Mutating a minibinder against a Clostridium DUF2922 domain-containing protein

The target was a DUF2922 domain-containing protein from Clostridium: MAKSLVMNFLTETGKKVALKVPNVKDDVTKDQILSVMNTVISKNIFTTSNGALSKVDSARIDDSTSTAIDLK

The starting binder was this: MTTAELLAALLESRIRAQREAERRGEPPSDFEGGFRDGAFDAIREILAEFRREDPEAARRVLRALRERFPGFRD

Predicted structure:
């Protein structure tokens, strides 16, 4: 099972930028996600063509589930 | 999963995405969410915190950074 966290930020110019974390665990929480998003904003770690990440916009978990069929 | 593990996973993911974009020949100007000039000081602060609370997350971040930036020292 593979779950990806997509974190949407707003830049200083108001543009939406998404950062994705693949293979997050099932137990990831809203508080953890917000804490990470606020940390990368406050530490100003990342840059974009539209300025620094400025605000939390939204987040989602994309889940892709595959079931193998055993033909033996 | 801890908050430190999630942040480490994000940092590792951004390093890998940038390497993949470079391998495909994407211009750097098209890559969003690269590391800012001076980000290493902020990352060193994060590593110091991780060492106290989640040493495995700290090792994961350091390993990923050295892969992308071979001369990185914490």
């Amino acid at each position: 099972m593979a779950k990806s966290l997509v974190m949407n930020f707003l830049t200083e110019t108001g543009k939406k930028v998404a950062l994705k974390v693949p293979n997050v665990k099932d137990d990831v929480t809203k508080d953890q996600i917000l804490s990470v998003m606020n940390t990368v904003i406050s530490k100003n770690i990342f840059t974009t063509s539209n300025g620094a990440l400025s605000k939390v916009d939204s987040a989602r978990i994309d889940d892709s589930t595959s079931t193998a069929i055993d033909l033996k | 999963m801890t908050t430190a593990e999630l942040l480490a996973a994000l940092l590792e993911s951004r390093i890998r995405a940038q390497r993949e974009a470079e391998r495909r020949g994407e211009p750097p100007s098209d890559f969003e969410g690269g590391f800012r000039d001076g980000a290493f000081d902020a990352i060193r602060e994060i590593l110091a915190e991780f060492r106290r609370e989640d040493p495995e997350a700290a090792r994961r971040v350091l390993r990923a950074l050295r892969e992308r930036f071979p001369g990185f020292r914490d």

Every structure and binding outcome here was computed, and none was measured.

1. We began with leucine in place of the binder's Arg14 and proline in place of Phe35. Per the model, binding moved downward from the starting design, our first baseline. Leu14 still lay against the target's Leu19 and Phe46, but where Phe35 had covered target Ile45 and Phe46, proline only grazed Ile45. The loop probably missed that hydrophobic cover, although the mutations were not tested separately.

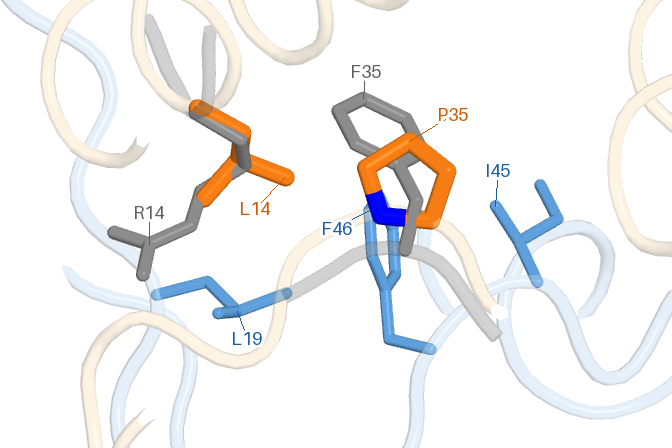
Leucine in place of Arg14 and proline in place of Phe35, with old side chains gray, new ones orange, and target Leu19, Ile45 and Phe46 blue. Each close-up shows one of several predicted models, with close polar atoms joined by dashes; the text goes by what most predictions agree on, which may be fewer bonds.

2. Next came aspartate in place of Leu10, alanine in place of Ser13 and tyrosine in place of Phe35. Predicted affinity sank far below the baseline, and the binder could not be placed with confidence. Leu10 had sat among the target's Met7, Leu19, Val21 and Phe46, a greasy patch where burying a charge would likely be costly. Alanine also lacked the hydroxyl that Ser13 had offered to the backbone of target Lys20.

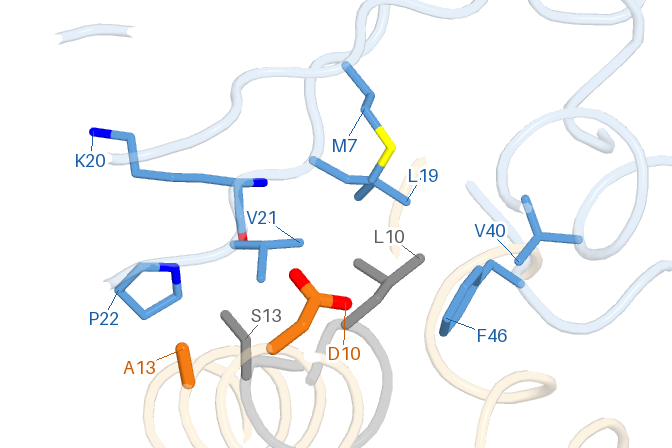
Aspartate in place of Leu10 and alanine in place of Ser13, overlaid on the earlier pose near target Met7, Leu19, Lys20, Val21 and Phe46.

3. With serine in place of Met1 and leucine in place of Ile43, the binder performed better in the prediction and became the baseline. Ser1 kept the backbone hydrogen bonds to target Asp27 and Gln32, and leaned on Asp27 where methionine had leaned on Lys25 and Val28. In the binder's second helix, Leu43 now brushed target Ile45, and binder Ile46 settled against it too. Either mutation could have supplied the gain.

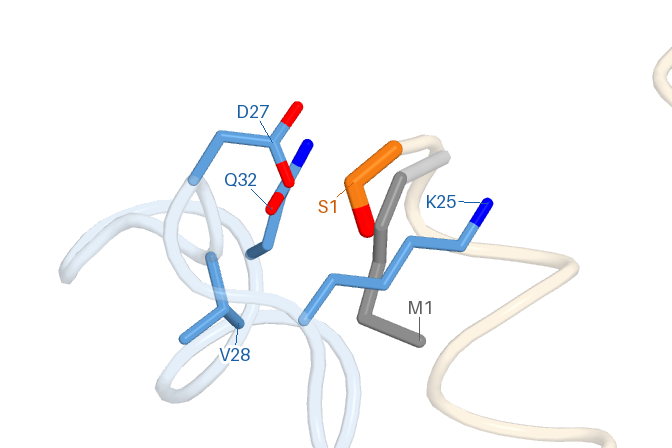
Serine in place of Met1, beside target Lys25, Asp27, Val28 and Gln32.

4. This step put valine in place of Thr3, arginine in place of Ala9 and aspartate in place of Glu32. Modelled binding moved downward from the baseline. Val3 rested on target Gln32 and Ser35, and Arg9 on target Val21, firming up faint contacts. But the shorter Asp32 let go of target Thr48, while the binder's Leu6 lost target Leu5 and Ile33, and its Leu7 lost target Val36. The new packing may have come at the expense of the first helix's leucines.

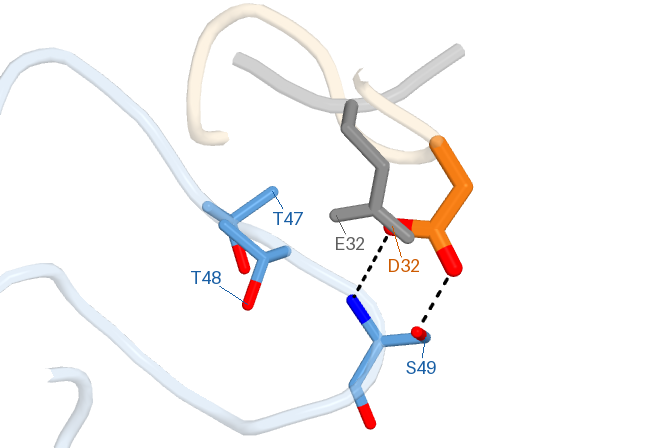
Aspartate in place of Glu32, beside target Thr47, Thr48 and Ser49.

5. Arginine in place of Ala9 and aspartate in place of Glu32 returned, now with serine in place of Asp30. Predicted affinity stayed about level, and the baseline was retained. Arg9 hydrogen-bonded to the backbone of target Asn23 but sat near the positive Lys25, effects that may have cancelled. Asp32 preserved glutamate's hydrogen bonds to target Ser49, and binder position 30 had no lasting contact before or after.

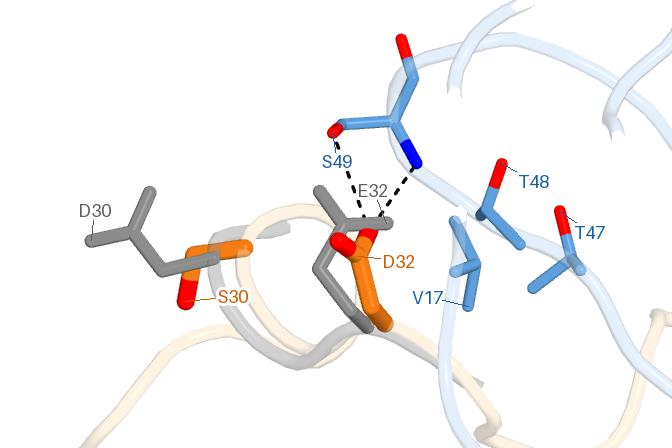
Aspartate in place of Glu32 and serine in place of Asp30, with target Val17, Thr47, Thr48 and Ser49.

6. Then came methionine in place of Ser1 with aspartate in place of Glu32. In the model, this variant performed worse than the baseline. Met1 recovered its original contacts, but the salt bridge from binder Glu5 to target Lys25 disappeared, and Asp32 had no stable hold on the target. Since aspartate had reached target Ser49 in other variants, its behavior seemed to depend on the accompanying mutations.

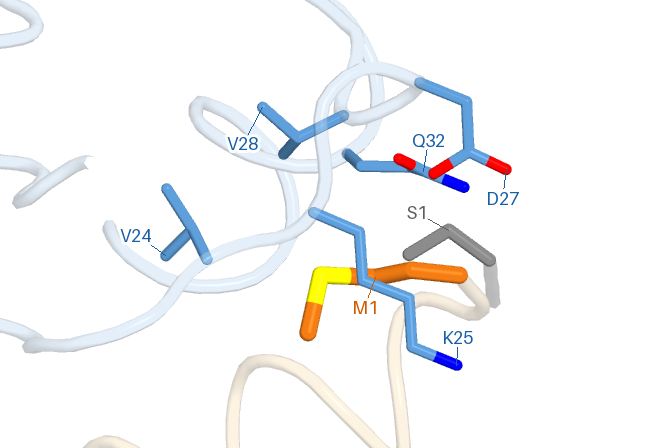
Methionine in place of Ser1, near target Lys25, Asp27, Val28 and Gln32.

7. With methionine in place of Phe35 and leucine in place of Arg36, computed binding moved steeply downward. Met35 still covered target Ile45 and Phe46. Leu36, however, lost arginine's hydrogen bonds to the backbone of target Asn44 and Ile45, and the binder's Gly33 and Gly34 came unpaired from target Thr47. Side-chain changes had apparently unsettled the backbone pairing along the loop.

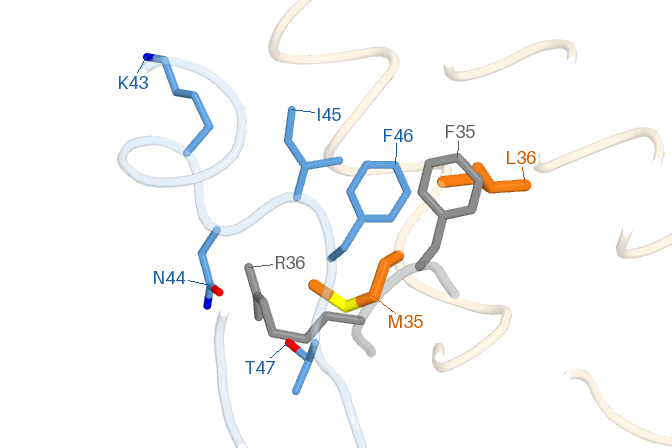
Methionine in place of Phe35 and leucine in place of Arg36, along target Lys43 through Thr47.

8. The binder's first helix received arginine in place of Glu5, phenylalanine in place of Leu11 and glutamate in place of Arg14. Expected affinity fell far below the baseline. Arg5 turned a salt bridge with target Lys25 into a meeting of like charges, Glu14 gave up target Leu19, and binder Ser1 lost its backbone hydrogen bonds. Phe11 added packing against target Ile45 and Phe46, evidently too little to compensate.

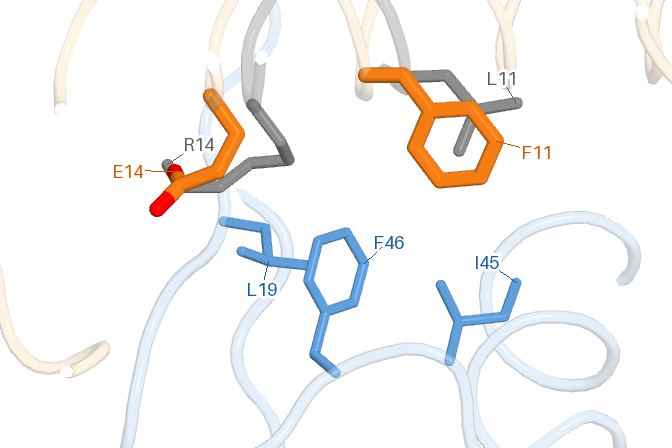
Glutamate in place of Arg14 and phenylalanine in place of Leu11, with target Leu19, Ile45 and Phe46.

9. With tyrosine in place of Thr3 and tryptophan in place of Glu45, the binder was predicted to perform worse than the baseline. Tyr3 reached farther than threonine, lying across target Ser35, Val36 and Thr39 and hydrogen-bonding to Thr39. Trp45 found no steady partner, whereas glutamate had formed a salt bridge with target Lys43. Losing that charge pair, along with binder Ile46's contact with target Ile45, may have outweighed the additions.

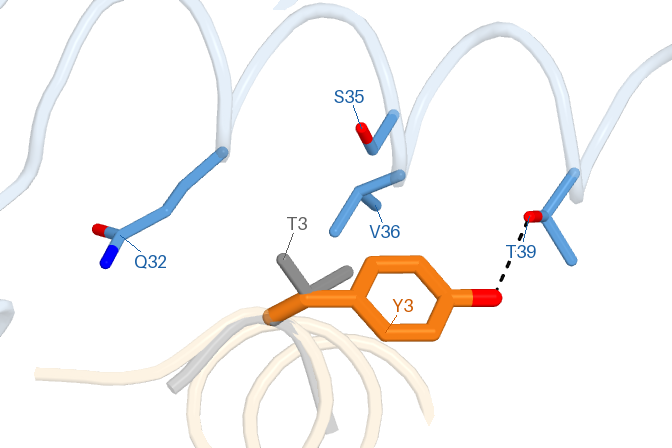
Tyrosine in place of Thr3, beside target Gln32, Ser35, Val36 and Thr39.

10. This step combined arginine in place of Glu5, glutamate in place of Leu10 and phenylalanine in place of Leu43. Per the model, binding dropped far below the baseline. No reliable arrangement of the complex emerged, so only the old contacts offered clues. As in step 2, an acid replaced the leucine facing target Met7, Leu19 and Val21, and as in step 8, the charge facing target Lys25 was reversed. Both were plausible liabilities.

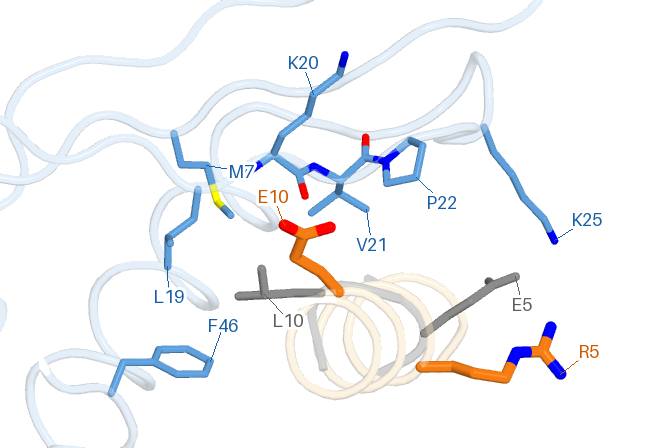
Glutamate in place of Leu10 and arginine in place of Glu5, overlaid on the earlier pose near target Met7, Leu19, Val21 and Lys25.

11. Next were tryptophan in place of Leu6 and leucine in place of Arg36. Predicted affinity sank far beneath the baseline, and the binder's position was left uncertain. Leu6 had nestled among target Leu5, Val28, Gln32, Ile33 and Val36, a pocket perhaps too tight for an indole ring. But Leu36 had also been part of the large drop in step 7, so tryptophan could not take the blame alone.

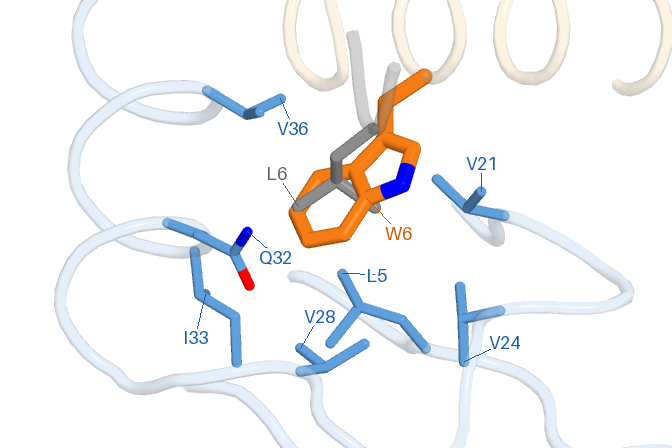
Tryptophan in place of Leu6, with target Leu5, Val28, Gln32, Ile33 and Val36.

12. The binder then took isoleucine in place of Leu6, lysine in place of Phe35 and phenylalanine in place of Leu43. It performed far worse than the baseline in the model. Ile6, branched closer to the backbone, reached only Val28 and Val36 of the target's pocket. Lys35 left the nonpolar target residues Ile45 and Phe46 for Thr47, and binder Gly33 lost its backbone bond there. Phe43 made no lasting contact. Poorer hydrophobic fit in several places was a likely cause.

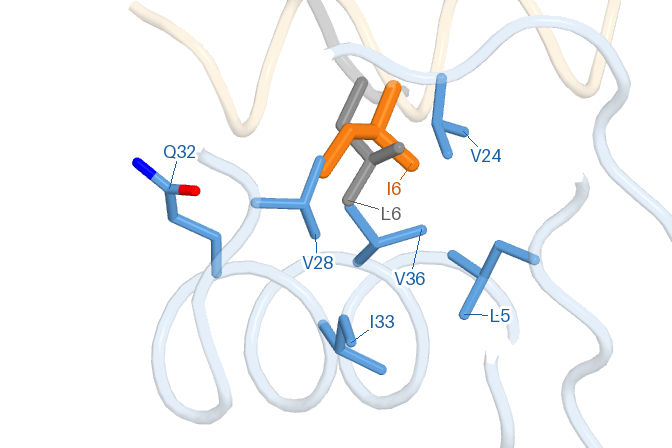
Isoleucine in place of Leu6, with target Leu5, Val28, Gln32, Ile33 and Val36.

13. After lysine in place of Ser1 and phenylalanine in place of Ala9, modelled binding moved sharply downward. Ser1 had bonded to target Asp27 and Gln32, and Ala9 had just skimmed target Val21. Repulsion from target Lys25 or crowding by the new ring was conceivable, but without a trustworthy structure the contacts could not explain the result.

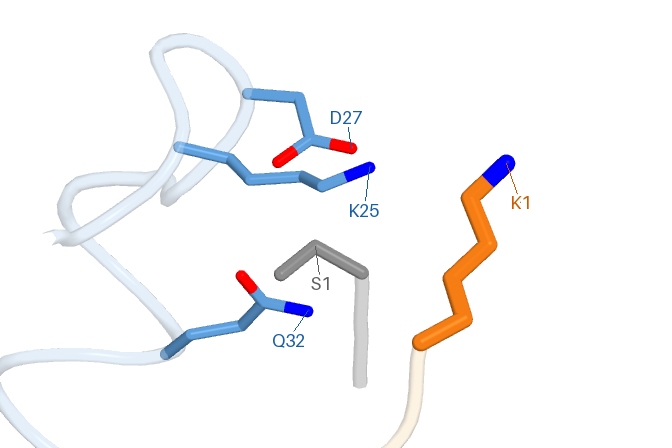
Lysine in place of Ser1, near target Lys25, Asp27 and Gln32.

14. With arginine in place of Glu32 and phenylalanine in place of Arg36, computed affinity fell far below the baseline. Arg32 traded the hydrogen bonds to target Ser49 for a backbone bond to Thr47, and Phe36 held nothing steadily. The binder's Gly33 and Gly34 again parted from target Thr47, as in step 7, suggesting that Arg36 helped keep the loop in register.

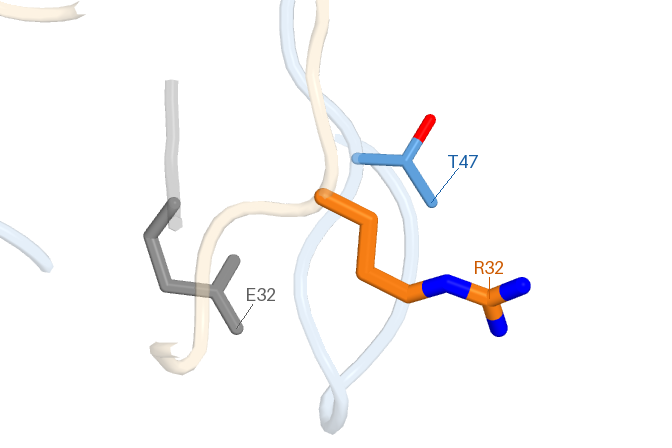
Arginine in place of Glu32 near target Thr47, with the old binder overlaid on the new pose.

15. This step brought arginine in place of Ala9, aspartate in place of Glu32 and isoleucine in place of Phe35. The variant was predicted to perform better and became the baseline. Arg9 and Asp32 made the same contacts as in step 5. Ile35 kept target Phe46 but released Ile45, while binder Leu11 closed onto both and Leu10 regained Phe46. The smaller side chain may have let the helix settle closer. Step 5's level result pointed toward isoleucine as the cause, though that variant also differed at position 30.

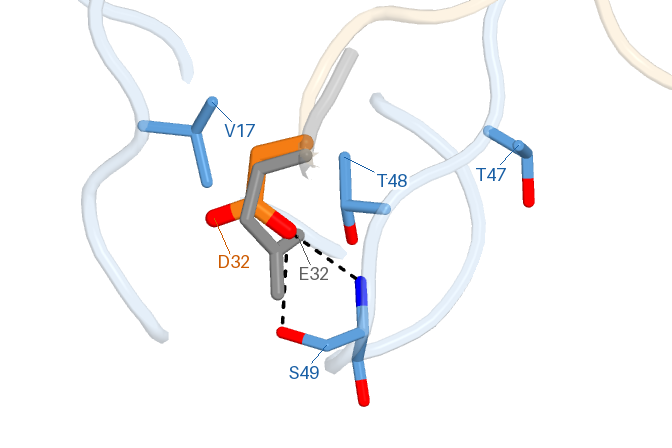
Aspartate in place of Glu32, with target Val17, Thr47, Thr48 and Ser49.

16. Then came aspartate in place of Gln18, in the binder's first helix, and isoleucine in place of Glu26, in its loop. Per the model, binding moved upward from the baseline, and both mutations were kept. Neither position touched the target steadily, before or after. Elsewhere, binder Asp32 picked up target Val17 and binder Leu11 lost target Phe46, shifts that did not clearly explain the gain.

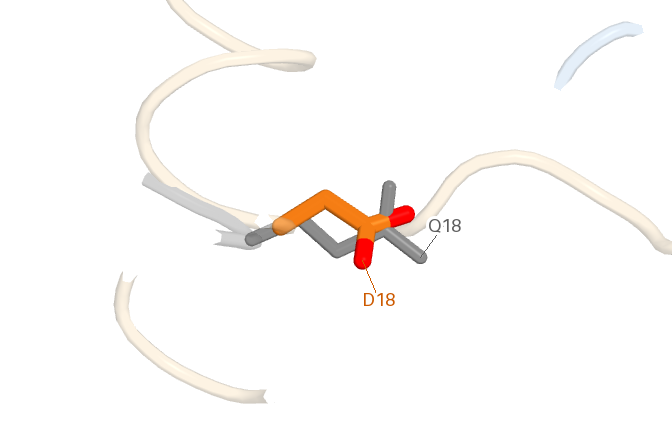
Aspartate in place of Gln18, with no target residue near enough to draw.

The variant from step 16 was the best overall, with predicted binding far better than at the start and a confidently modelled interface. It carried Ser1 and Leu43 from step 3, Arg9, Asp32 and Ile35 from step 15, and Asp18 and Ile26 from step 16.

Its sequence was this: STTAELLARLLESRIRADREAERRGIPPSDFDGGIRDGAFDALREILAEFRREDPEAARRVLRALRERFPGFRD

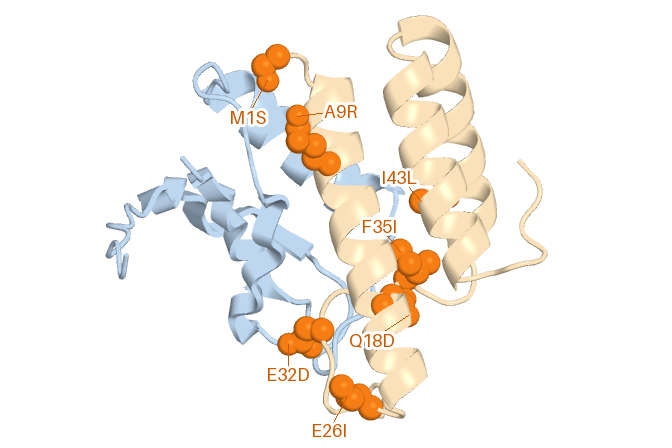
The whole final complex, with the target pale blue, the binder pale orange and side chains that differed from the start as orange spheres.

So what did this target want? The mutations came in groups, which left the lessons about single positions as inferences. Along the binder's first helix, the predictions favored leucines: Leu6 in the pocket around target Leu5, Ile33 and Val36, Leu10 on target Met7, Val21 and Phe46, and Leu7 and Leu11 alongside. Binder Arg14 covered target Leu19 and Phe46, while a small, polar Ser1 tied the chain's beginning to target Asp27 and Gln32.

In the binder's loop, they favored an acid at position 32 bonding to target Ser49, glycines at 33 and 34 pairing with the backbone of target Thr47, a hydrophobic residue such as isoleucine at 35 against target Phe46, and arginine at 36 holding target Asn44 and Ile45. Glutamates at binder positions 5 and 45 answered the target's Lys25 and Lys43.

The predictions went against designs with an acid at binder position 10, a bulkier or differently branched residue at 6, proline or lysine at 35, a hydrophobic replacement for Arg36, or a broken salt bridge to either lysine. Extra packing at position 3 did not make up for the losses that came with it.